# Mutating a nanobody against a Cytophagales glutaredoxin

The target was a glutaredoxin from Cytophagales.

Target sequence: MNYGEILLYYLPTPIVTAMQFHPNELMIIYDSATNSGKQTKAYAYSVSNHVNDVDYNRTRVSKLMWKEIINMLNIPPKRLLNKADPKYQEKVRGHAYTMEGWLNVLYNNPDLIRAPIVIRNKKAVLCEKPSDIFKLA

Starting nanobody, numbered sequentially along its chain: EVQLVESGGGQVETGGSLRLSCQASGSTSSILFMAWFRQRPGKEREFVATILFSDNETTYGSSVKGRFTISRDNAKSTVYLQMNSLKPEDTAVYYCYALVGPRGSWGQGTQVTVSS

A model of the two together, with the target as the first chain:
Amino acid sequence: MNYGEILLYYLPTPIVTAMQFHPNELMIIYDSATNSGKQTKAYAYSVSNHVNDVDYNRTRVSKLMWKEIINMLNIPPKRLLNKADPKYQEKVRGHAYTMEGWLNVLYNNPDLIRAPIVIRNKKAVLCEKPSDIFKLA
Amino acid sequence: EVQLVESGGGQVETGGSLRLSCQASGSTSSILFMAWFRQRPGKEREFVATILFSDNETTYGSSVKGRFTISRDNAKSTVYLQMNSLKPEDTAVYYCYALVGPRGSWGQGTQVTVSS
């Protein structure tokens, strides 16, 4: 075993930084432990042969990528978050954040994202129900 | 455990119409949606149309919108694809698809050929 193989074992959690590895790639960002995540994933694989499967439990979305996602969704970053979560109420509610502050919140707290996000062809949808993925058709 | 049987394919002239059918059998009470996909010669399989079983909401791919209509017979777990104003570029194998929980099922495909 060489040092290259050993270094791979010590690398940090993979971070998704770009959406342009395949022209028709469908990216899904979800929590595999939730029913909404599992169901939306099944819908994603139904509609695309080129799925980039980003499970919050295994992969991080970079701050740069979060900025692009927010722009594509065209919603305030606060709208992405589960406001009923005790962690939101304790650590996020009431703070005035800059955009960089919001990107830090999203990067460090993916478990606060309230629904799966699906991205295709520079359009994004927050899938409050799994069938919202069809808005990208 | 859903089986899909497609029918209605064939050859038609440009400007003509065809109606495809897909009958689902087996554990059909848990179907979330049914859909049509197609694979044109030399191309990847592409989305054509879907119908949600919860509220019958429909969605269409951009290349067929306005010309194709998906519909459903609720009593029979059957979906249809009415294809109007057919063009040579609609020539493809058309596949029926059903999502049941986390599992998808595909039909065998039916050939549609649109001649000039």

All structures and binding effects described here were computed, and none has been checked by experiment.

## The CDR loops at target S46, F134 and Y43

The first mutant, Y97→D in the nanobody's CDR3, was far inferior by the score to the starting design, which served as the reference (the best design so far). The tyrosine had rested against target S46 and formed a hydrogen bond with it. With aspartate, the nanobody could not be placed on the target with confidence. Aspartate can accept hydrogen bonds, but it is much shorter, and its charge may have been costly to shield from water. The mutation was dropped.

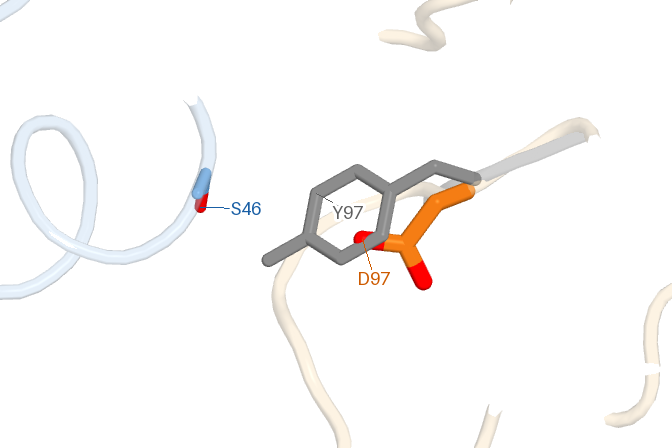
Y97→D beside target S46, with the mutant overlaid on the reference pose, the old side chain in gray, the new one in orange and the target in blue. Here and below, any dashes link polar atoms that lie close in one sampled model; the text follows the consensus of the predictions, so the two can differ.

T50→D, in CDR2, made the modelled interaction much weaker and was also discarded. Threonine had touched the ring of target F134, whereas the mutant had no dependable binding geometry. Threonine offers a methyl group to a nonpolar neighbor, and a carboxylate was probably a poor substitute beside a phenyl ring.

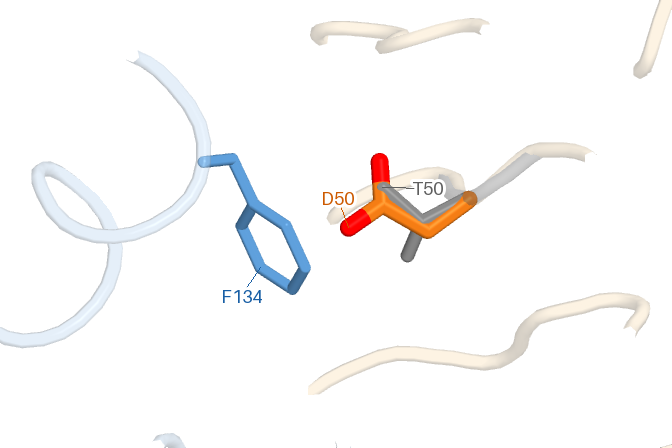
T50→D near target F134, with the mutant superimposed on the reference pose.

In CDR1, L32→I proved far inferior by the score, leaving the reference unchanged. Leucine had lain against target Y43, and the isoleucine mutant yielded no reliable complex. The two residues are equal in size and similarly hydrophobic, but isoleucine branches closer to the backbone. That may have disturbed the loop or its fit against the ring, although the contact alone did not explain so large a loss.

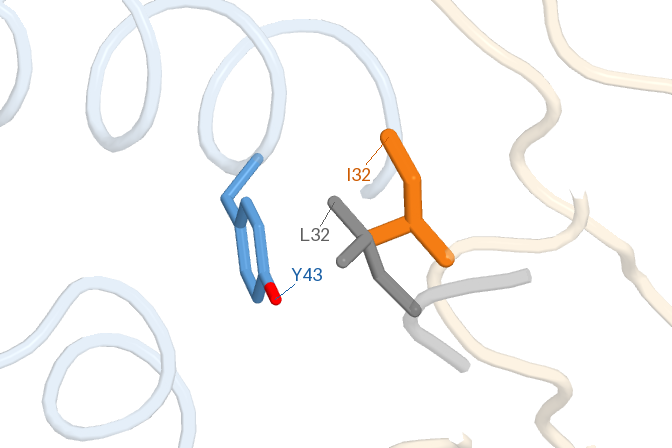
L32→I shown with target Y43.

With Y97→A, the modelled interaction became much weaker, and the reference kept its tyrosine. Alanine has neither the ring nor the hydroxyl that had been available to target S46, and the nanobody's placement became uncertain. Because this mutation added no charge, it suggested that losing the tyrosine side chain was damaging in itself.

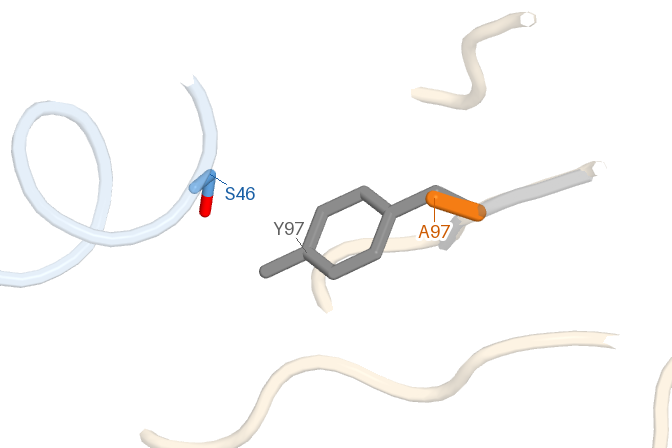
Y97→A next to target S46, with the mutant laid over the reference pose.

## CDR1 and CDR2 at the target's aromatic rings

The CDR1 mutant F33→L was inferior by a wide margin on the score and was not retained. Binder F33 had contacted both Y43 and F134 of the target, linking helical residues that lie far apart in sequence. No convincing arrangement emerged with leucine. It preserves hydrophobic character, but it probably lacked the broad, flat surface needed to meet both rings.

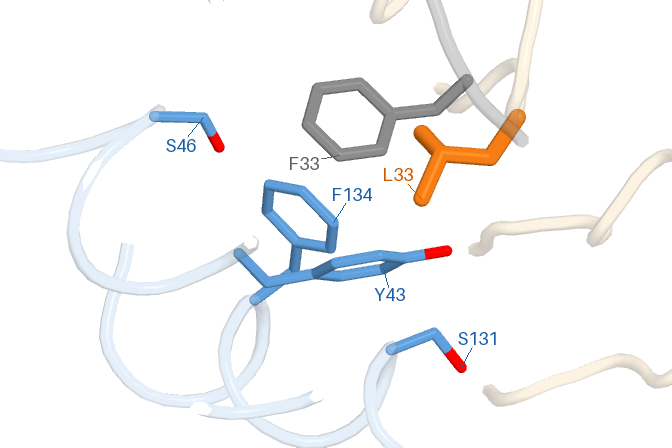
F33→L among target Y43, S46, S131 and F134.

At the same position, F33→D greatly weakened the modelled interaction, so phenylalanine stayed. The mutation put a small, charged group where a ring had met target Y43 and F134, and the resulting complex was too uncertain to interpret. Aspartate would presumably have to shed water to sit there, while offering little nonpolar surface in return.

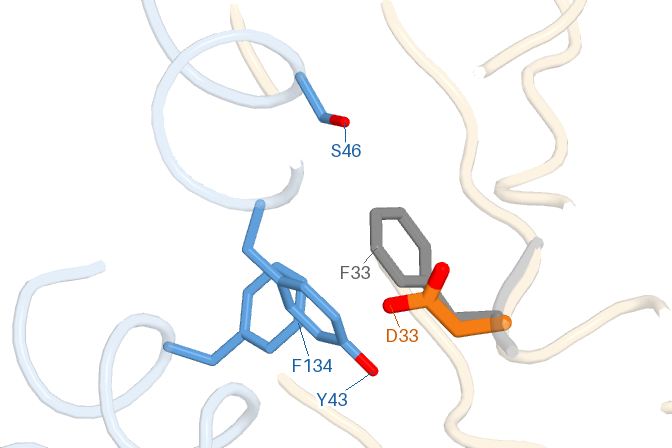
F33→D with target Y43, S46 and F134, the mutant overlaid on the reference pose.

L52→K, in CDR2, came out far inferior by the score and was set aside. Leucine had nestled against target S131 and F134, while the lysine mutant had no well-defined docking position. Lysine does have a hydrocarbon stem, but its flexibility and charged tip may have suited this spot less well than a compact, branched side chain.

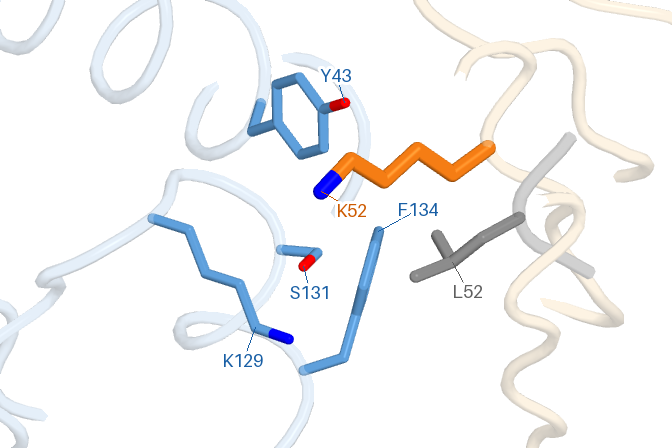
L52→K alongside target Y43, K129, S131 and F134.

The modelled interaction was much weaker after L32→F, and the starting design remained the reference. A phenylalanine in CDR1 could in principle have stacked on target Y43, which leucine had touched, but the prediction gave no trustworthy complex. Together with the isoleucine result, this suggested that the position depended on leucine's particular shape, whether for the contact or for the loop's own conformation.

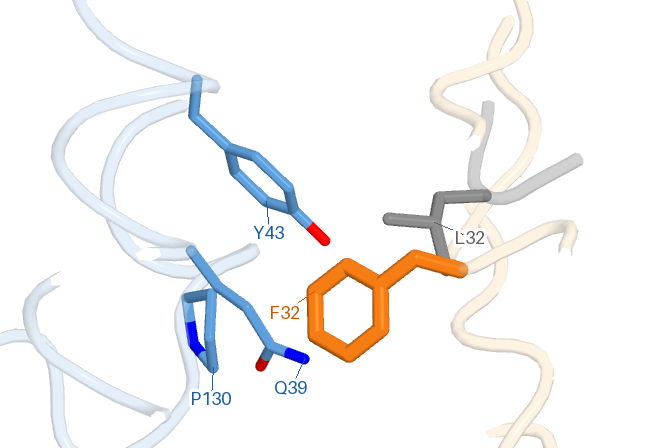
L32→F shown with target Q39, Y43 and P130.

L52→A was inferior by the score, though less severely than the lysine mutant, and was not kept. Alanine cut the CDR2 side chain that had reached target S131 and F134 back to a methyl group, and the binding geometry was again uncertain. One reading is that removing leucine's packing carried a cost, and that a long, charged replacement added to it.

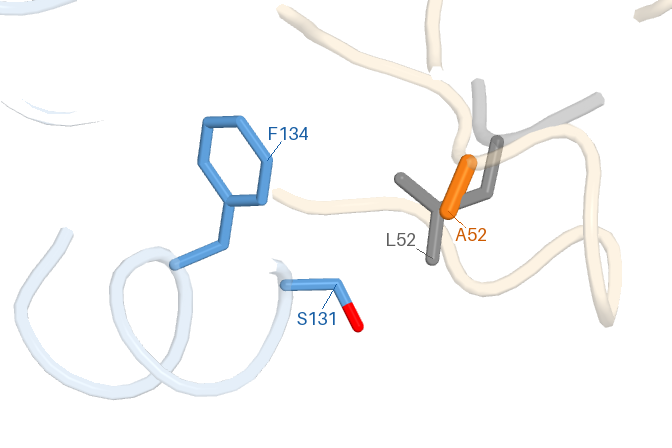
L52→A beside target S131 and F134.

## Target F134 and the neighboring helical surface

T59→M, in CDR2, made the modelled interaction stronger, and this mutant became the reference. Threonine had contacted target F134, and methionine did too, so the gain came without a new partner. Methionine's longer, flexible side chain and polarizable sulfur often sit well against aromatic rings. A better fit to the same phenylalanine was therefore a plausible explanation, though the contacts did not establish it.

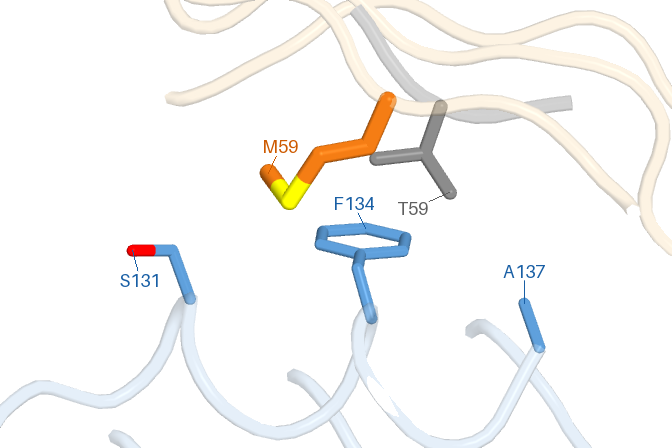
T59→M with target S131, F134 and A137.

Added to the reference carrying M59, Y97→L was inferior by the score and went no further. Leucine settled against target V47, giving up the hydrogen bond and packing that tyrosine had made with target S46. Elsewhere, binder E44 stopped packing against target H50, and binder L99 lost touch with target A42. The new hydrophobic contact apparently could not offset these losses, which hinted at a shift extending beyond CDR3.

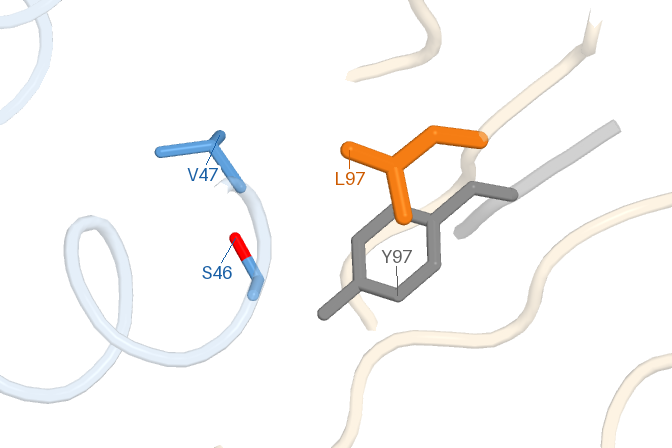
L97 and the original tyrosine in the Y97→L mutation, beside target S46 and V47.

L52→Y left the modelled interaction far weaker, so leucine was retained. In the current reference, this CDR2 residue leaned on target S131 and no longer had a clear contact with F134. The tyrosine mutant could not be positioned reliably, perhaps because its rigid ring needed more room than was available. With lysine and alanine also disfavored, a medium-sized aliphatic side chain seemed the best match.

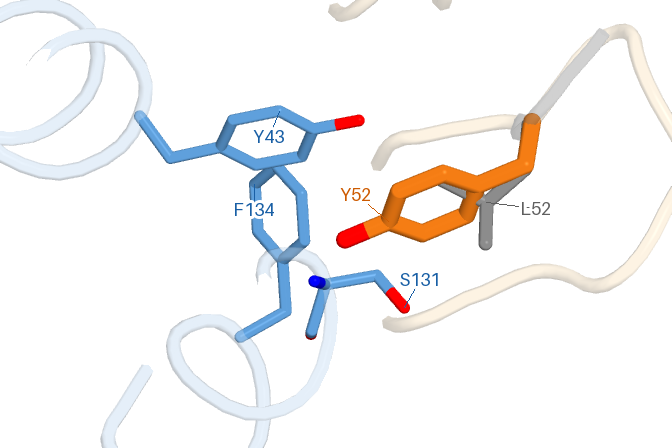
L52→Y near target Y43, S131 and F134, with the mutant superimposed on the reference pose.

By the score, F33→M was far inferior to the reference, and it was rejected. The CDR1 ring had spanned target Y43 and F134, and methionine gave no credible complex in its place. The residue that had helped at position 59 was thus no general answer to an aromatic surface. There it had replaced a small threonine, whereas here it replaced a ring whose breadth and rigidity probably mattered.

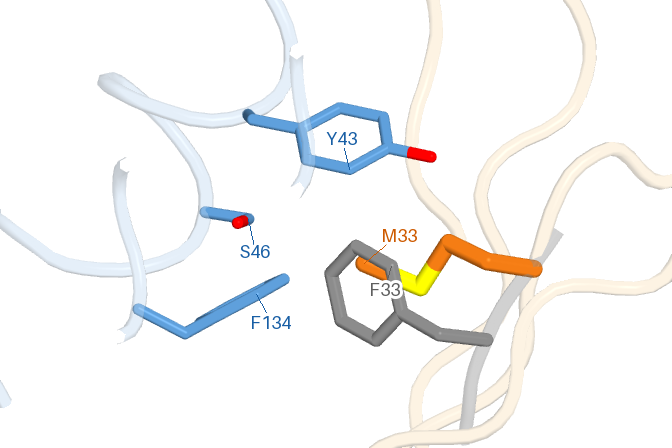
F33→M among target Y43, S46 and F134.

F33→L was then tried with M59 present, and it once more made the modelled interaction much weaker. Without the phenyl ring against target Y43 and F134, the nanobody's position was unresolved. Methionine's contact with F134 evidently did not compensate for the change in CDR1, and the reference kept F33.

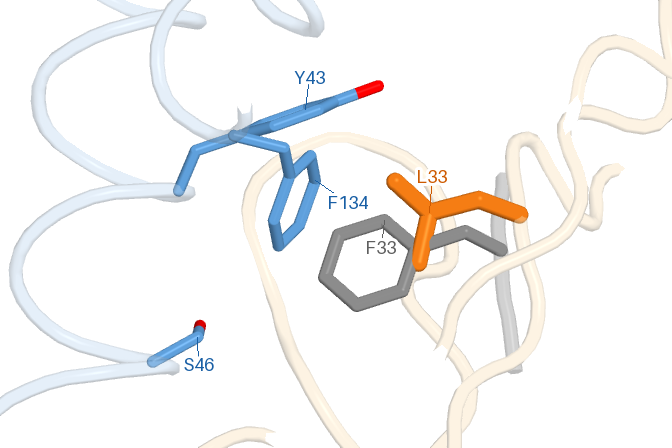
F33→L in the M59 background, shown with target Y43, S46 and F134.

## CDR3 along the target helix from K38 to V47

The CDR3 mutant P102→L was superior by the score and became the new reference, with M59 carried along. Proline had only grazed target A42. Leucine made fuller contact with A42 and also reached target K38 and Q39. Alanine's small side chain leaves room on a helix surface, and lysine and glutamine have methylene groups beneath their polar tips, so leucine probably found a useful nonpolar patch. Removing proline's backbone constraint may also have helped, and this mutation could not separate the two effects.

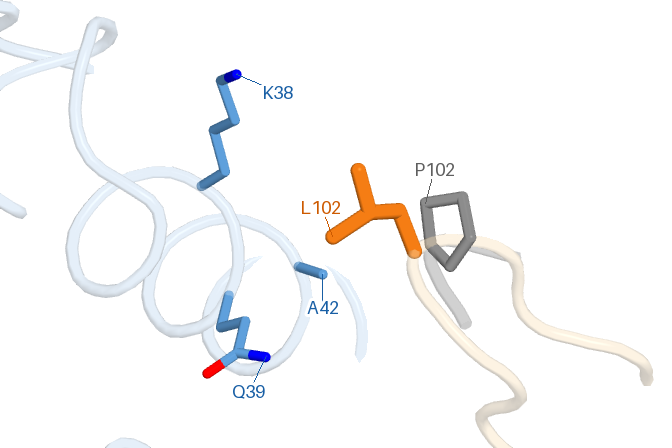
P102→L beside target K38, Q39 and A42.

Against this reference, Y97→N weakened the modelled interaction and was not adopted. Asparagine hydrogen-bonded to both the side chain and the backbone of target S46, but lacked tyrosine's packing there. Other contacts rearranged: binder F33 gained target V47, binder L99 gained target S46, and the packing of binder E44 moved from target H50 to N24. Binder L102 also lost its contact with target K38. Extra hydrogen bonding, it seemed, did not make up for the missing ring and the altered fit.

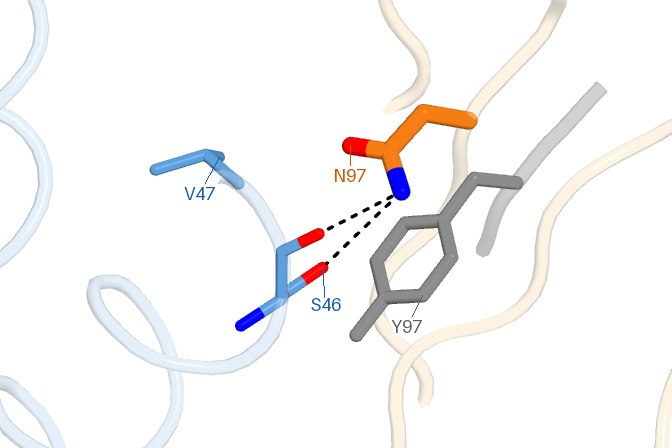
Y97→N shown with target S46 and V47.

Y97→F was inferior by the score, and the reference stood. Phenylalanine still lay against target S46, but without the hydroxyl it made no hydrogen bond. This was the cleanest evidence that the polar tip contributed. Asparagine had supplied hydrogen bonding without the packing, and phenylalanine packing without the hydrogen bonding, so tyrosine was probably favored for providing both.

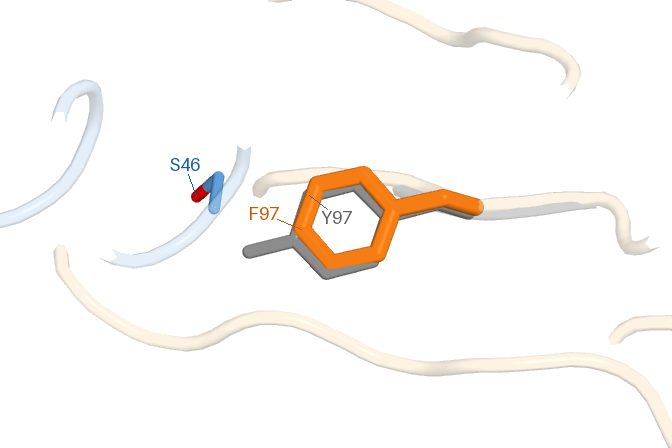
Y97→F next to target S46.

## The interface as a whole

The best design overall carried T59→M + P102→L. It was far superior to the starting nanobody by the score, and its interface was predicted with confidence.

Final sequence: EVQLVESGGGQVETGGSLRLSCQASGSTSSILFMAWFRQRPGKEREFVATILFSDNETMYGSSVKGRFTISRDNAKSTVYLQMNSLKPEDTAVYYCYALVGLRGSWGQGTQVTVSS

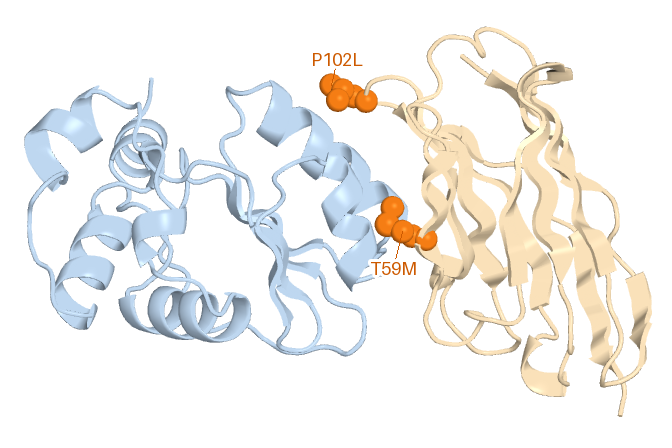
The whole final complex, with the target in pale blue, the nanobody in pale orange and the side chains of T59→M + P102→L as orange spheres.

The predictions favored a binder that covered target Y43 and F134 with closely fitting, mostly nonpolar side chains. Binder F33 touched both, and neither leucine, methionine nor aspartate could stand in for its ring. Around target F134, the preferred residues were threonine over aspartate at binder position 50 and methionine over threonine at 59, with leucine at 52 against target S131. Leucine was also preferred at position 32, although it was no longer a clear contact in the final model.

Along the target's helical stretch from K38 to V47, the predictions favored tyrosine at binder position 97, for both packing and hydrogen bonding with S46, and leucine at 102, to reach K38, Q39 and A42. Between them, binder L99 rested on target A42 and Y43.

The framework contributed too, with binder F37 against target V47, binder F47 against target F134 and A137, and binder E44 hydrogen-bonded to target H50. In CDR2, E57 formed a salt bridge with target K129 in the final model. Like L99, these residues were never mutated, so their importance remained untested.

The changes to avoid, according to the predictions, were charged replacements at binder positions 33, 50, 52 and 97, trimming 52 or 97 to alanine, and aromatic rings in place of the leucines at 32 and 52. Even conservative swaps such as L32→I and Y97→F were disfavored. The modelled interaction grew stronger when the central residues were preserved and short side chains at 59 and 102 gave way to longer hydrophobic ones.